User: The target is the Sui m 13 allergen.

Target sequence: MAQFEGKYKHDRDENFEAFLEKIGTNFVMRKMASKAKPSIEVKIEGDTWTVQVVAAVKTVTMKFKLGEETEIDTQDGKIKVIFGLEGNKLTQRPADTQNSKAVLVEREFTGEGINQKMTHLSSGAVGMRCFVRA

Starting binder: QKAKLIKEKIFYVKDSDGDKYKFLIELFEDPGKLVITIENENGRKAREIFDFDEEEFPELLKENFPEILLKLAKAFSHIFTF

The predicted pose of the binder on its target:
Amino acid sequence: MAQFEGKYKHDRDENFEAFLEKIGTNFVMRKMASKAKPSIEVKIEGDTWTVQVVAAVKTVTMKFKLGEETEIDTQDGKIKVIFGLEGNKLTQRPADTQNSKAVLVEREFTGEGINQKMTHLSSGAVGMRCFVRA
Amino acid sequence: QKAKLIKEKIFYVKDSDGDKYKFLIELFEDPGKLVITIENENGRKAREIFDFDEEEFPELLKENFPEILLKLAKAFSHIFTF
């Protein structure tokens, strides 16, 4: 559990703005998101994960148990996802993979940070957000 | 040469968690800029400045300014889930 818990600060992005465009994020929101440098805080208590994305004026909290359907808020409304753990990779899988807006999120915990890969399933478009331990 | 303010708007947003924000949006030309200032209920502020190609982006934003404001209100808190 210590391998995952801690605080991580944004380091770099790859193809993030283009990924957001592919999933339908509007121009202004793409620019705001691409300039943001949030931090991520991870805590695990028993079987419950708390992942917080901390920005200047907002903290987004995801609280979940692995393997259970969890509802999250997205730009397209509330959706159901299932979080899983594959070695050092925390996966966030949409429950409905046939939805044209479905996105797979894979968070690889490298010891030095988090490599967050986001895949738009219908198009195959990929973006990266990478974080380092604070 | 100072940028010329051509549109501005203050509006208030309540996100899905019930948190409230004050948005100030300022659109400039010569050179083209979009300035967004967001203040939460605790008085904390975030400010972002977006520079544009003078010939391209200011005209787009002028045409779409009301629609942009509506979309900001709907999507704000979700941009950080990625």

Model: Every structure and outcome here is a computed prediction, and none comes from a binding measurement.

User: What does Y21V do to the binder?

Model: It ranks worse than the starting design, which remains the baseline. Y21, on the binder's second strand, rests against target V57. With valine there, the complex cannot be modelled reliably, so the new contacts are unknown. A short, branched side chain may lack the ring's reach.

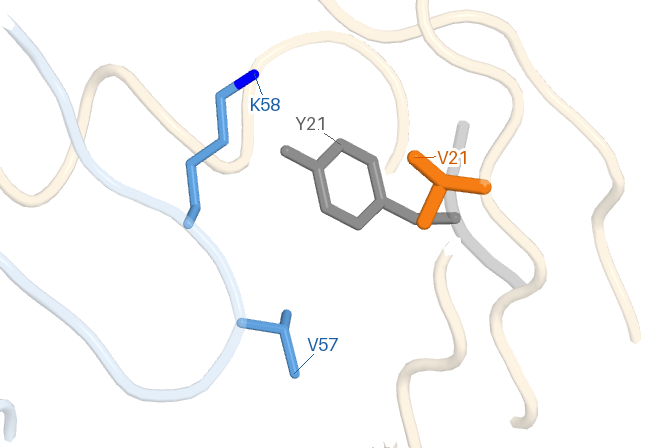
Y21V beside target V57 and K58, with the old side chain gray, the new one orange and target residues blue. Throughout, dashed lines are the polar contacts of just the one model drawn; some don't hold up in repeat predictions, and the text doesn't count them.

User: And T81S, near the binder's C-terminus?

Model: The ranking is essentially unchanged, and the mutation is not kept. T81 only grazes target V60, D73 and R107, and serine still grazes V60 and R107. The missing methyl group seems to matter little in this pose.

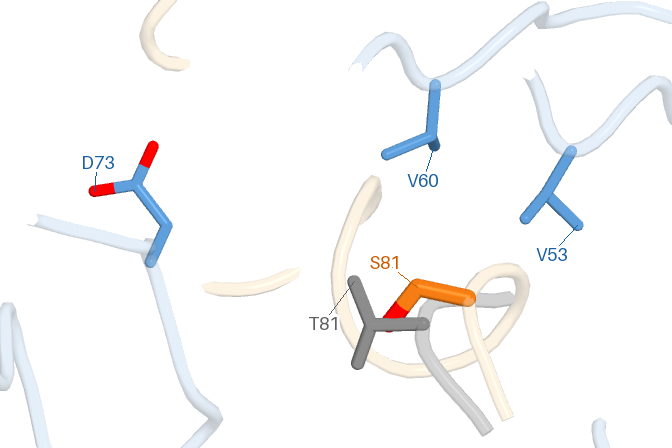
T81S with target V53, V60 and D73.

User: What about I36Y with L61I?

Model: This variant ranks level with the baseline and is set aside. On the binder's third strand, tyrosine meets target M32 as isoleucine does. In the helix, L61 lies against target F27, whereas I61 merely brushes target V28. Binder L72 picks up target M32, so hydrophobic contact appears to be redistributed with no net benefit.

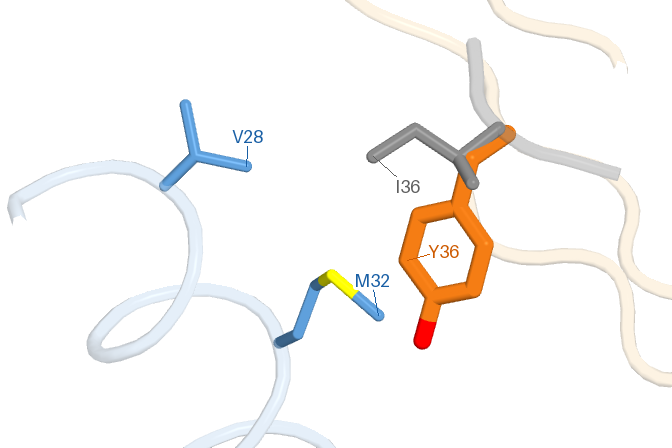
I36Y with target V28 and M32.

User: How do F76H and F80T fare together?

Model: There is no clear predicted change, so both phenylalanines stay. In the binder's helix, F76 covers target M32 and V57, and F80 covers target A36 and A55. The more polar replacements make only faint contact, H76 with M32 and V57, and T80 with V53 and A55. Binder E48 gains target M32, while binder L34 loses target V28. The contacts do not explain why giving up these rings costs so little.

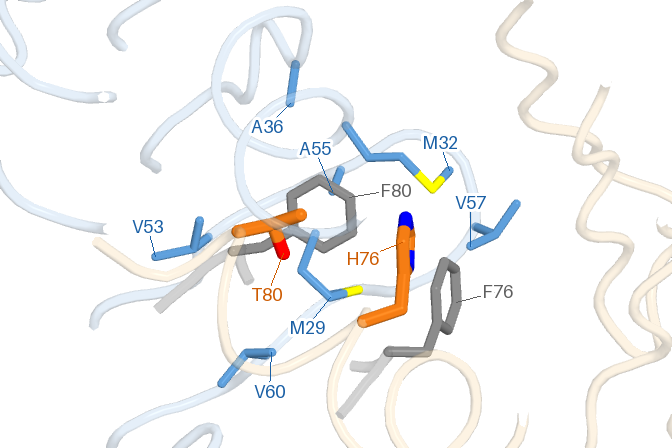
F76H and F80T with target M29, M32, A36, V53, A55, V57 and V60.

User: What happens with I49V?

Model: It ranks about the same and is not carried forward. I49, on the binder's fourth strand, hydrogen-bonds through its backbone to target K35. Valine keeps only a glancing contact there, and binder L34 leaves target V28. Neither contact looks essential in this design.

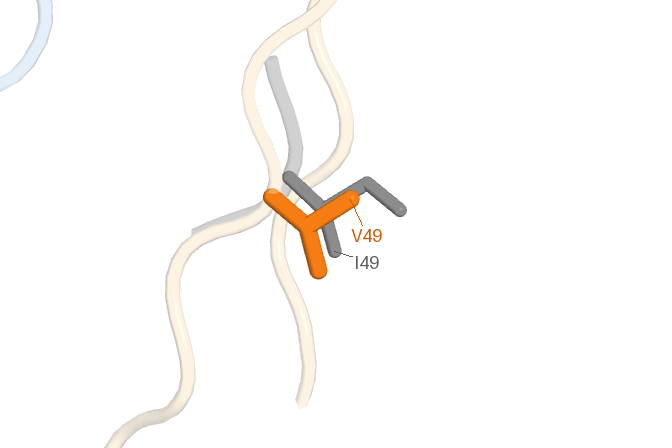
I49V, with no target residue near enough to be drawn.

User: And Y21H combined with F50H?

Model: The pair is a predicted loss, and the baseline stands. Binder Y21 normally meets target V57, while F50, on the fourth strand, lies along target K31, M32 and K35. The variant yields no trustworthy binding arrangement. Polar histidine may be a poor match for these largely nonpolar surfaces, though either mutation could be responsible.

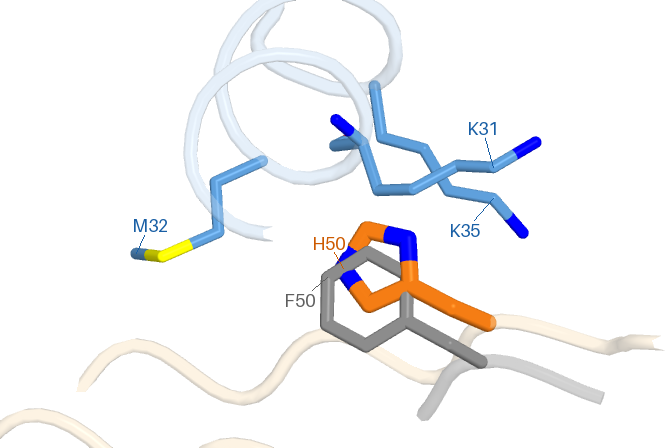
F50H with target K31, M32 and K35.

User: What does L72F do in the helix?

Model: It ranks better and becomes the baseline. Leucine contacts target V28 and M29, and phenylalanine extends to M32 as well. The broader ring probably fits this greasy face of a target helix more fully. Binder A46, E48 and F80 also gain contact with target V57, M32 and V53, respectively, while binder Y21 eases off target V57 and binder L34 off target V28.

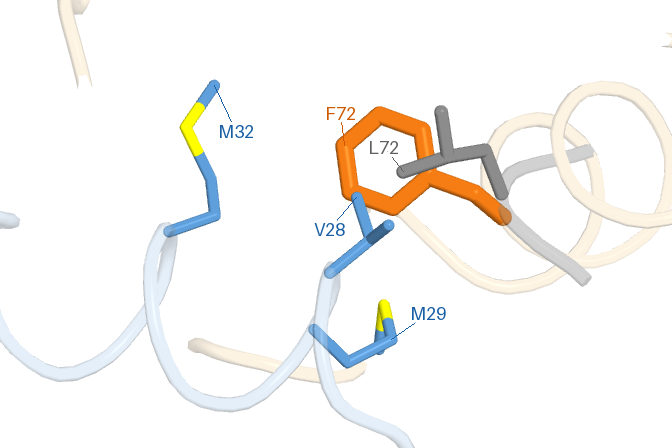
L72F with target V28, M29 and M32.

User: How about I79M?

Model: The ranking holds steady, so isoleucine stays. Both side chains nestle from the binder's helix against target M29, M32 and A33, suggesting that either hydrophobic shape will serve. Binder L34 regains target V28 and binder L60 meets target F27, without a clear benefit.

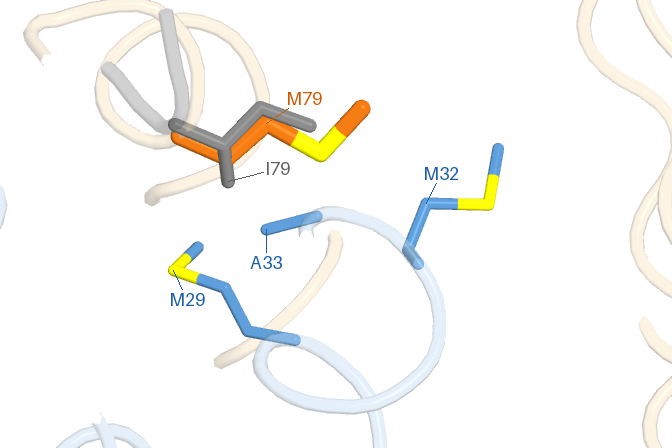
I79M with target M29, M32 and A33.

User: What comes of A46L with F80V?

Model: They give a predicted gain, and both enter the baseline. On the fourth strand, A46 touches target V57, whereas the longer leucine meets target A56. At the helix end, F80 sits against target V53, A55 and V60, while valine turns to M32 and A36.

Other contacts shift too. Binder N40, T81 and F82 gain target V57, V53 and F19, respectively. F82 loses target F16 and I23, and binder H78 loses target Q75. Moving hydrophobic bulk from helix to strand may let the binder settle more comfortably, but neither mutation can be credited alone.

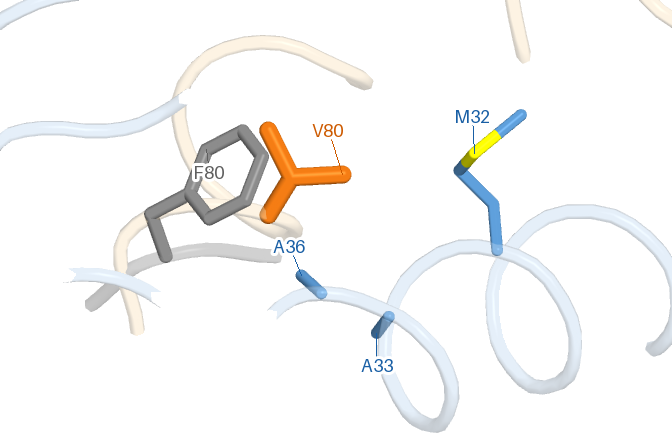
F80V with target M32, A33 and A36, the old binder overlaid on the new pose.

User: And D17A together with L46I?

Model: This variant ranks worse and is dropped. D17, in a binder loop, forms a salt bridge with target K58, although it also lies near the like-charged target D73. Alanine scarcely reaches either. I46 keeps target A56 and adds V57. Binder I38 gains target M32, binder H78 regains target Q75, and binder F72 trades target M32 for N26. Losing the salt bridge is a plausible cause, but the isoleucine could contribute.

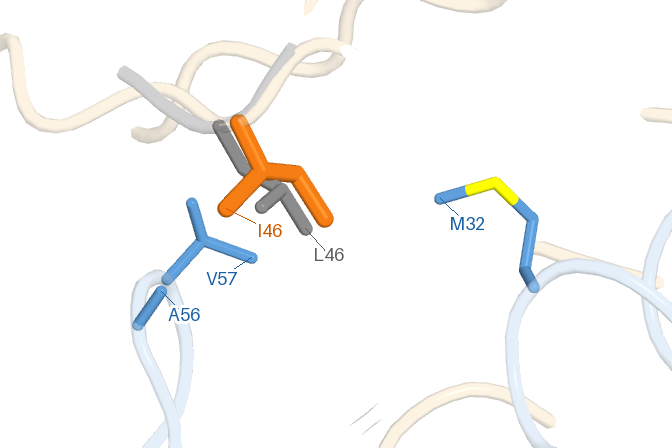
L46I with target M32, A56 and V57.

User: What about I38W and F72M?

Model: The predicted loss is large, so neither is kept. Binder I38, on the third strand, only skims target M32 and V57, while binder F72 covers target V28, M29 and M32. No dependable pose emerges for the variant. Tryptophan may crowd the interface or the binder's own core, and methionine gives up the ring at 72, but the effects cannot be separated.

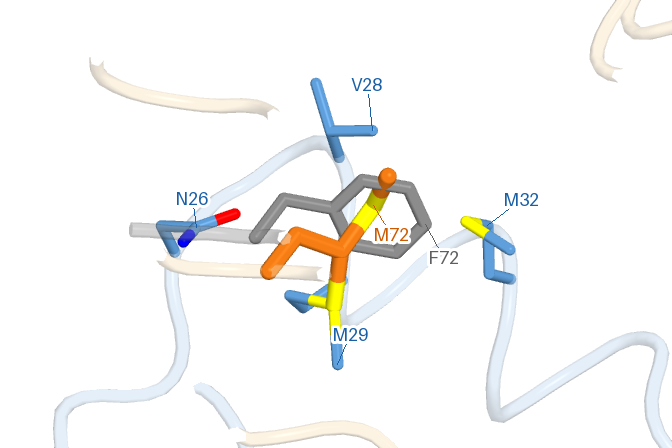
F72M with target N26, V28, M29 and M32.

User: How does I36W with V80R turn out?

Model: It ranks far worse, leaving the baseline as it is. Tryptophan keeps the contact of I36 with target M32 and adds V28. V80 lies against target M32 and A36, but arginine points elsewhere, leaning on target T74 and Q75 and hydrogen-bonding to their backbone. Binder F82 gains target F16, I23 and V103, while binder E48 loses target M32 and binder T81 loses target V53. A long, charged side chain may not suit the nonpolar site at 80, though the bulky tryptophan is also suspect.

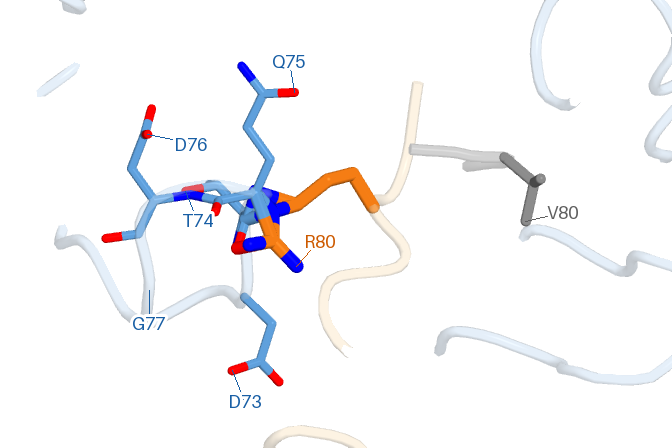
V80R with target D73, T74, Q75, D76 and G77, the old binder overlaid on the new pose.

User: And I49Q with F72Y?

Model: The variant ranks on a par with the baseline and is not adopted. Glutamine preserves the backbone hydrogen bond to target K35. Tyrosine leaves target V28, M29 and M32 for the polar N26, which may suit its hydroxyl, and binder I38 closes in on target M32. These shifts may offset one another.

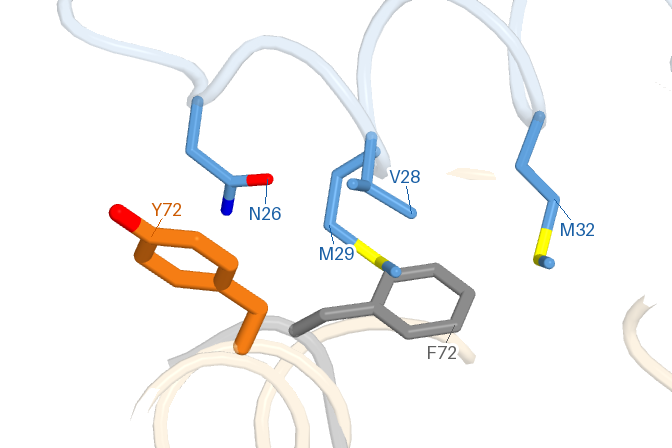
F72Y with target N26, V28, M29 and M32.

User: What does F50L do?

Model: This is a predicted gain, and leucine joins the baseline. Like phenylalanine, it lies along target K31, M32 and K35. Binder F82 regains target F16, and binder I49 loses its backbone hydrogen bond to target K35. The contacts give no obvious reason for the gain, though a smaller hydrophobic group may fit more easily between the methionine and the lysines' carbon chains.

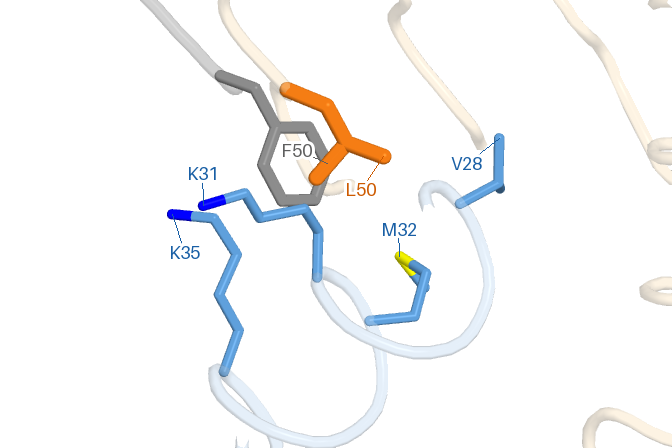
F50L with target V28, K31, M32 and K35.

User: How about L34R with I38S?

Model: The variant ranks much worse and is discarded. Both positions are on the binder's third strand, where L34 contacts target V28 and I38 lightly touches target M32 and V57. The prediction settles on no convincing complex. Putting charged and polar groups here could spoil the hydrophobic binding face or the binder's fold, and either mutation might be enough.

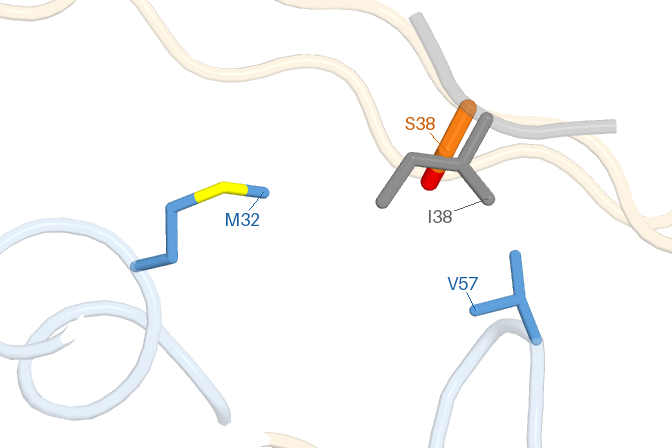
I38S with target M32 and V57.

User: What happens with Y21F and H78Y?

Model: Together they rank better, and both are carried forward. Binder Y21 is by now only brushing target V57 and K58, whereas phenylalanine sits firmly against both. In the helix, H78 contacts target D73 and T74 and hydrogen-bonds to the D73 backbone. Tyrosine gives up that bond but keeps both neighbors and reaches target V60. Binder I79 loses target Q75. Better ring contact around the target's V57–V60 stretch may explain the gain, though each mutation's share is unknown.

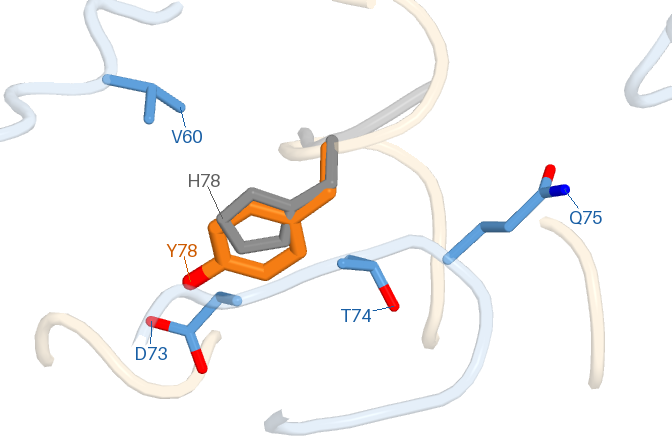
H78Y with target V60, D73, T74 and Q75.

User: And I49V with T81S on this baseline?

Model: The result is a predicted loss, so neither is kept, although each alone is neutral in the starting design. Position 49 just grazes target K35 either way. T81, however, now rests on target V53 and V60, and serine leaves them for target M62 and a backbone hydrogen bond to target R107. Binder L50 loses target M32, and binder F52 and F57 lose target F27. Binder I38 gains target M32 and V57, and binder F76 gains target K58. Threonine's methyl group may matter in this pose, but I49V could share the blame.

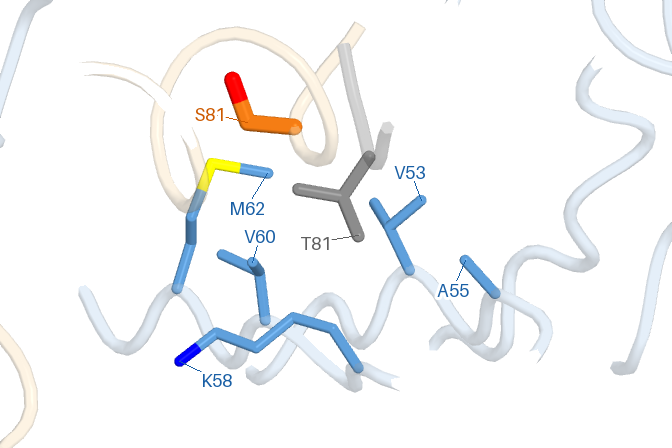
T81S with target V53, A55, K58, V60 and M62.

User: Which design is best overall?

Model: The one carrying Y21F, A46L, F50L, L72F, H78Y and F80V. It ranks far better than the start, and its interface is predicted with confidence.

Final binder: QKAKLIKEKIFYVKDSDGDKFKFLIELFEDPGKLVITIENENGRKLREILDFDEEEFPELLKENFPEILLKFAKAFSYIVTF

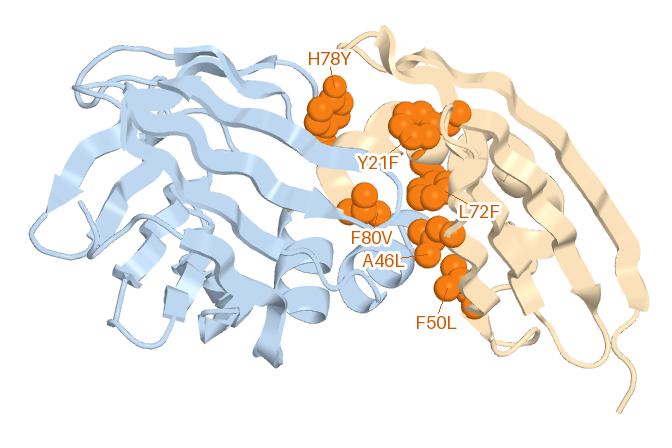
The final complex, with the target pale blue, the binder pale orange and side chains that differ from the start as orange spheres.

User: What does this target want from a binder?

Model: The predictions favor hydrophobic cover for the target's F27, V28, M29, M32 and A33, supplied by binder L34, I36, L50, F52, F57, L60, I68, F72 and I79. The clearest preferences, from single mutations, are phenylalanine over leucine at 72 and leucine over phenylalanine at 50.

Around target A56 to V60, they favor binder F21, L46 and Y78, with a small valine at 80, although these gains come from paired mutations. Binder D15, D17 and D19 form salt bridges with target K58, and S16 hydrogen-bonds to target D73. At the binder's tail, T81 meets target V53 and V60, and F82 tucks against target F16, F19, L20 and M118, though no variant tests F82.

The predictions disfavor valine at 21. Less certainly, since these occur in pairs, they argue against losing the acid at 17, histidine at 21 or 50, arginine at 34 or 80, tryptophan at 36 or 38, serine at 38, methionine at 72, and serine at 81 once threonine is engaged. Extra hydrogen bonds do not reliably improve the ranking, and a well-fitted hydrophobic surface appears to matter more.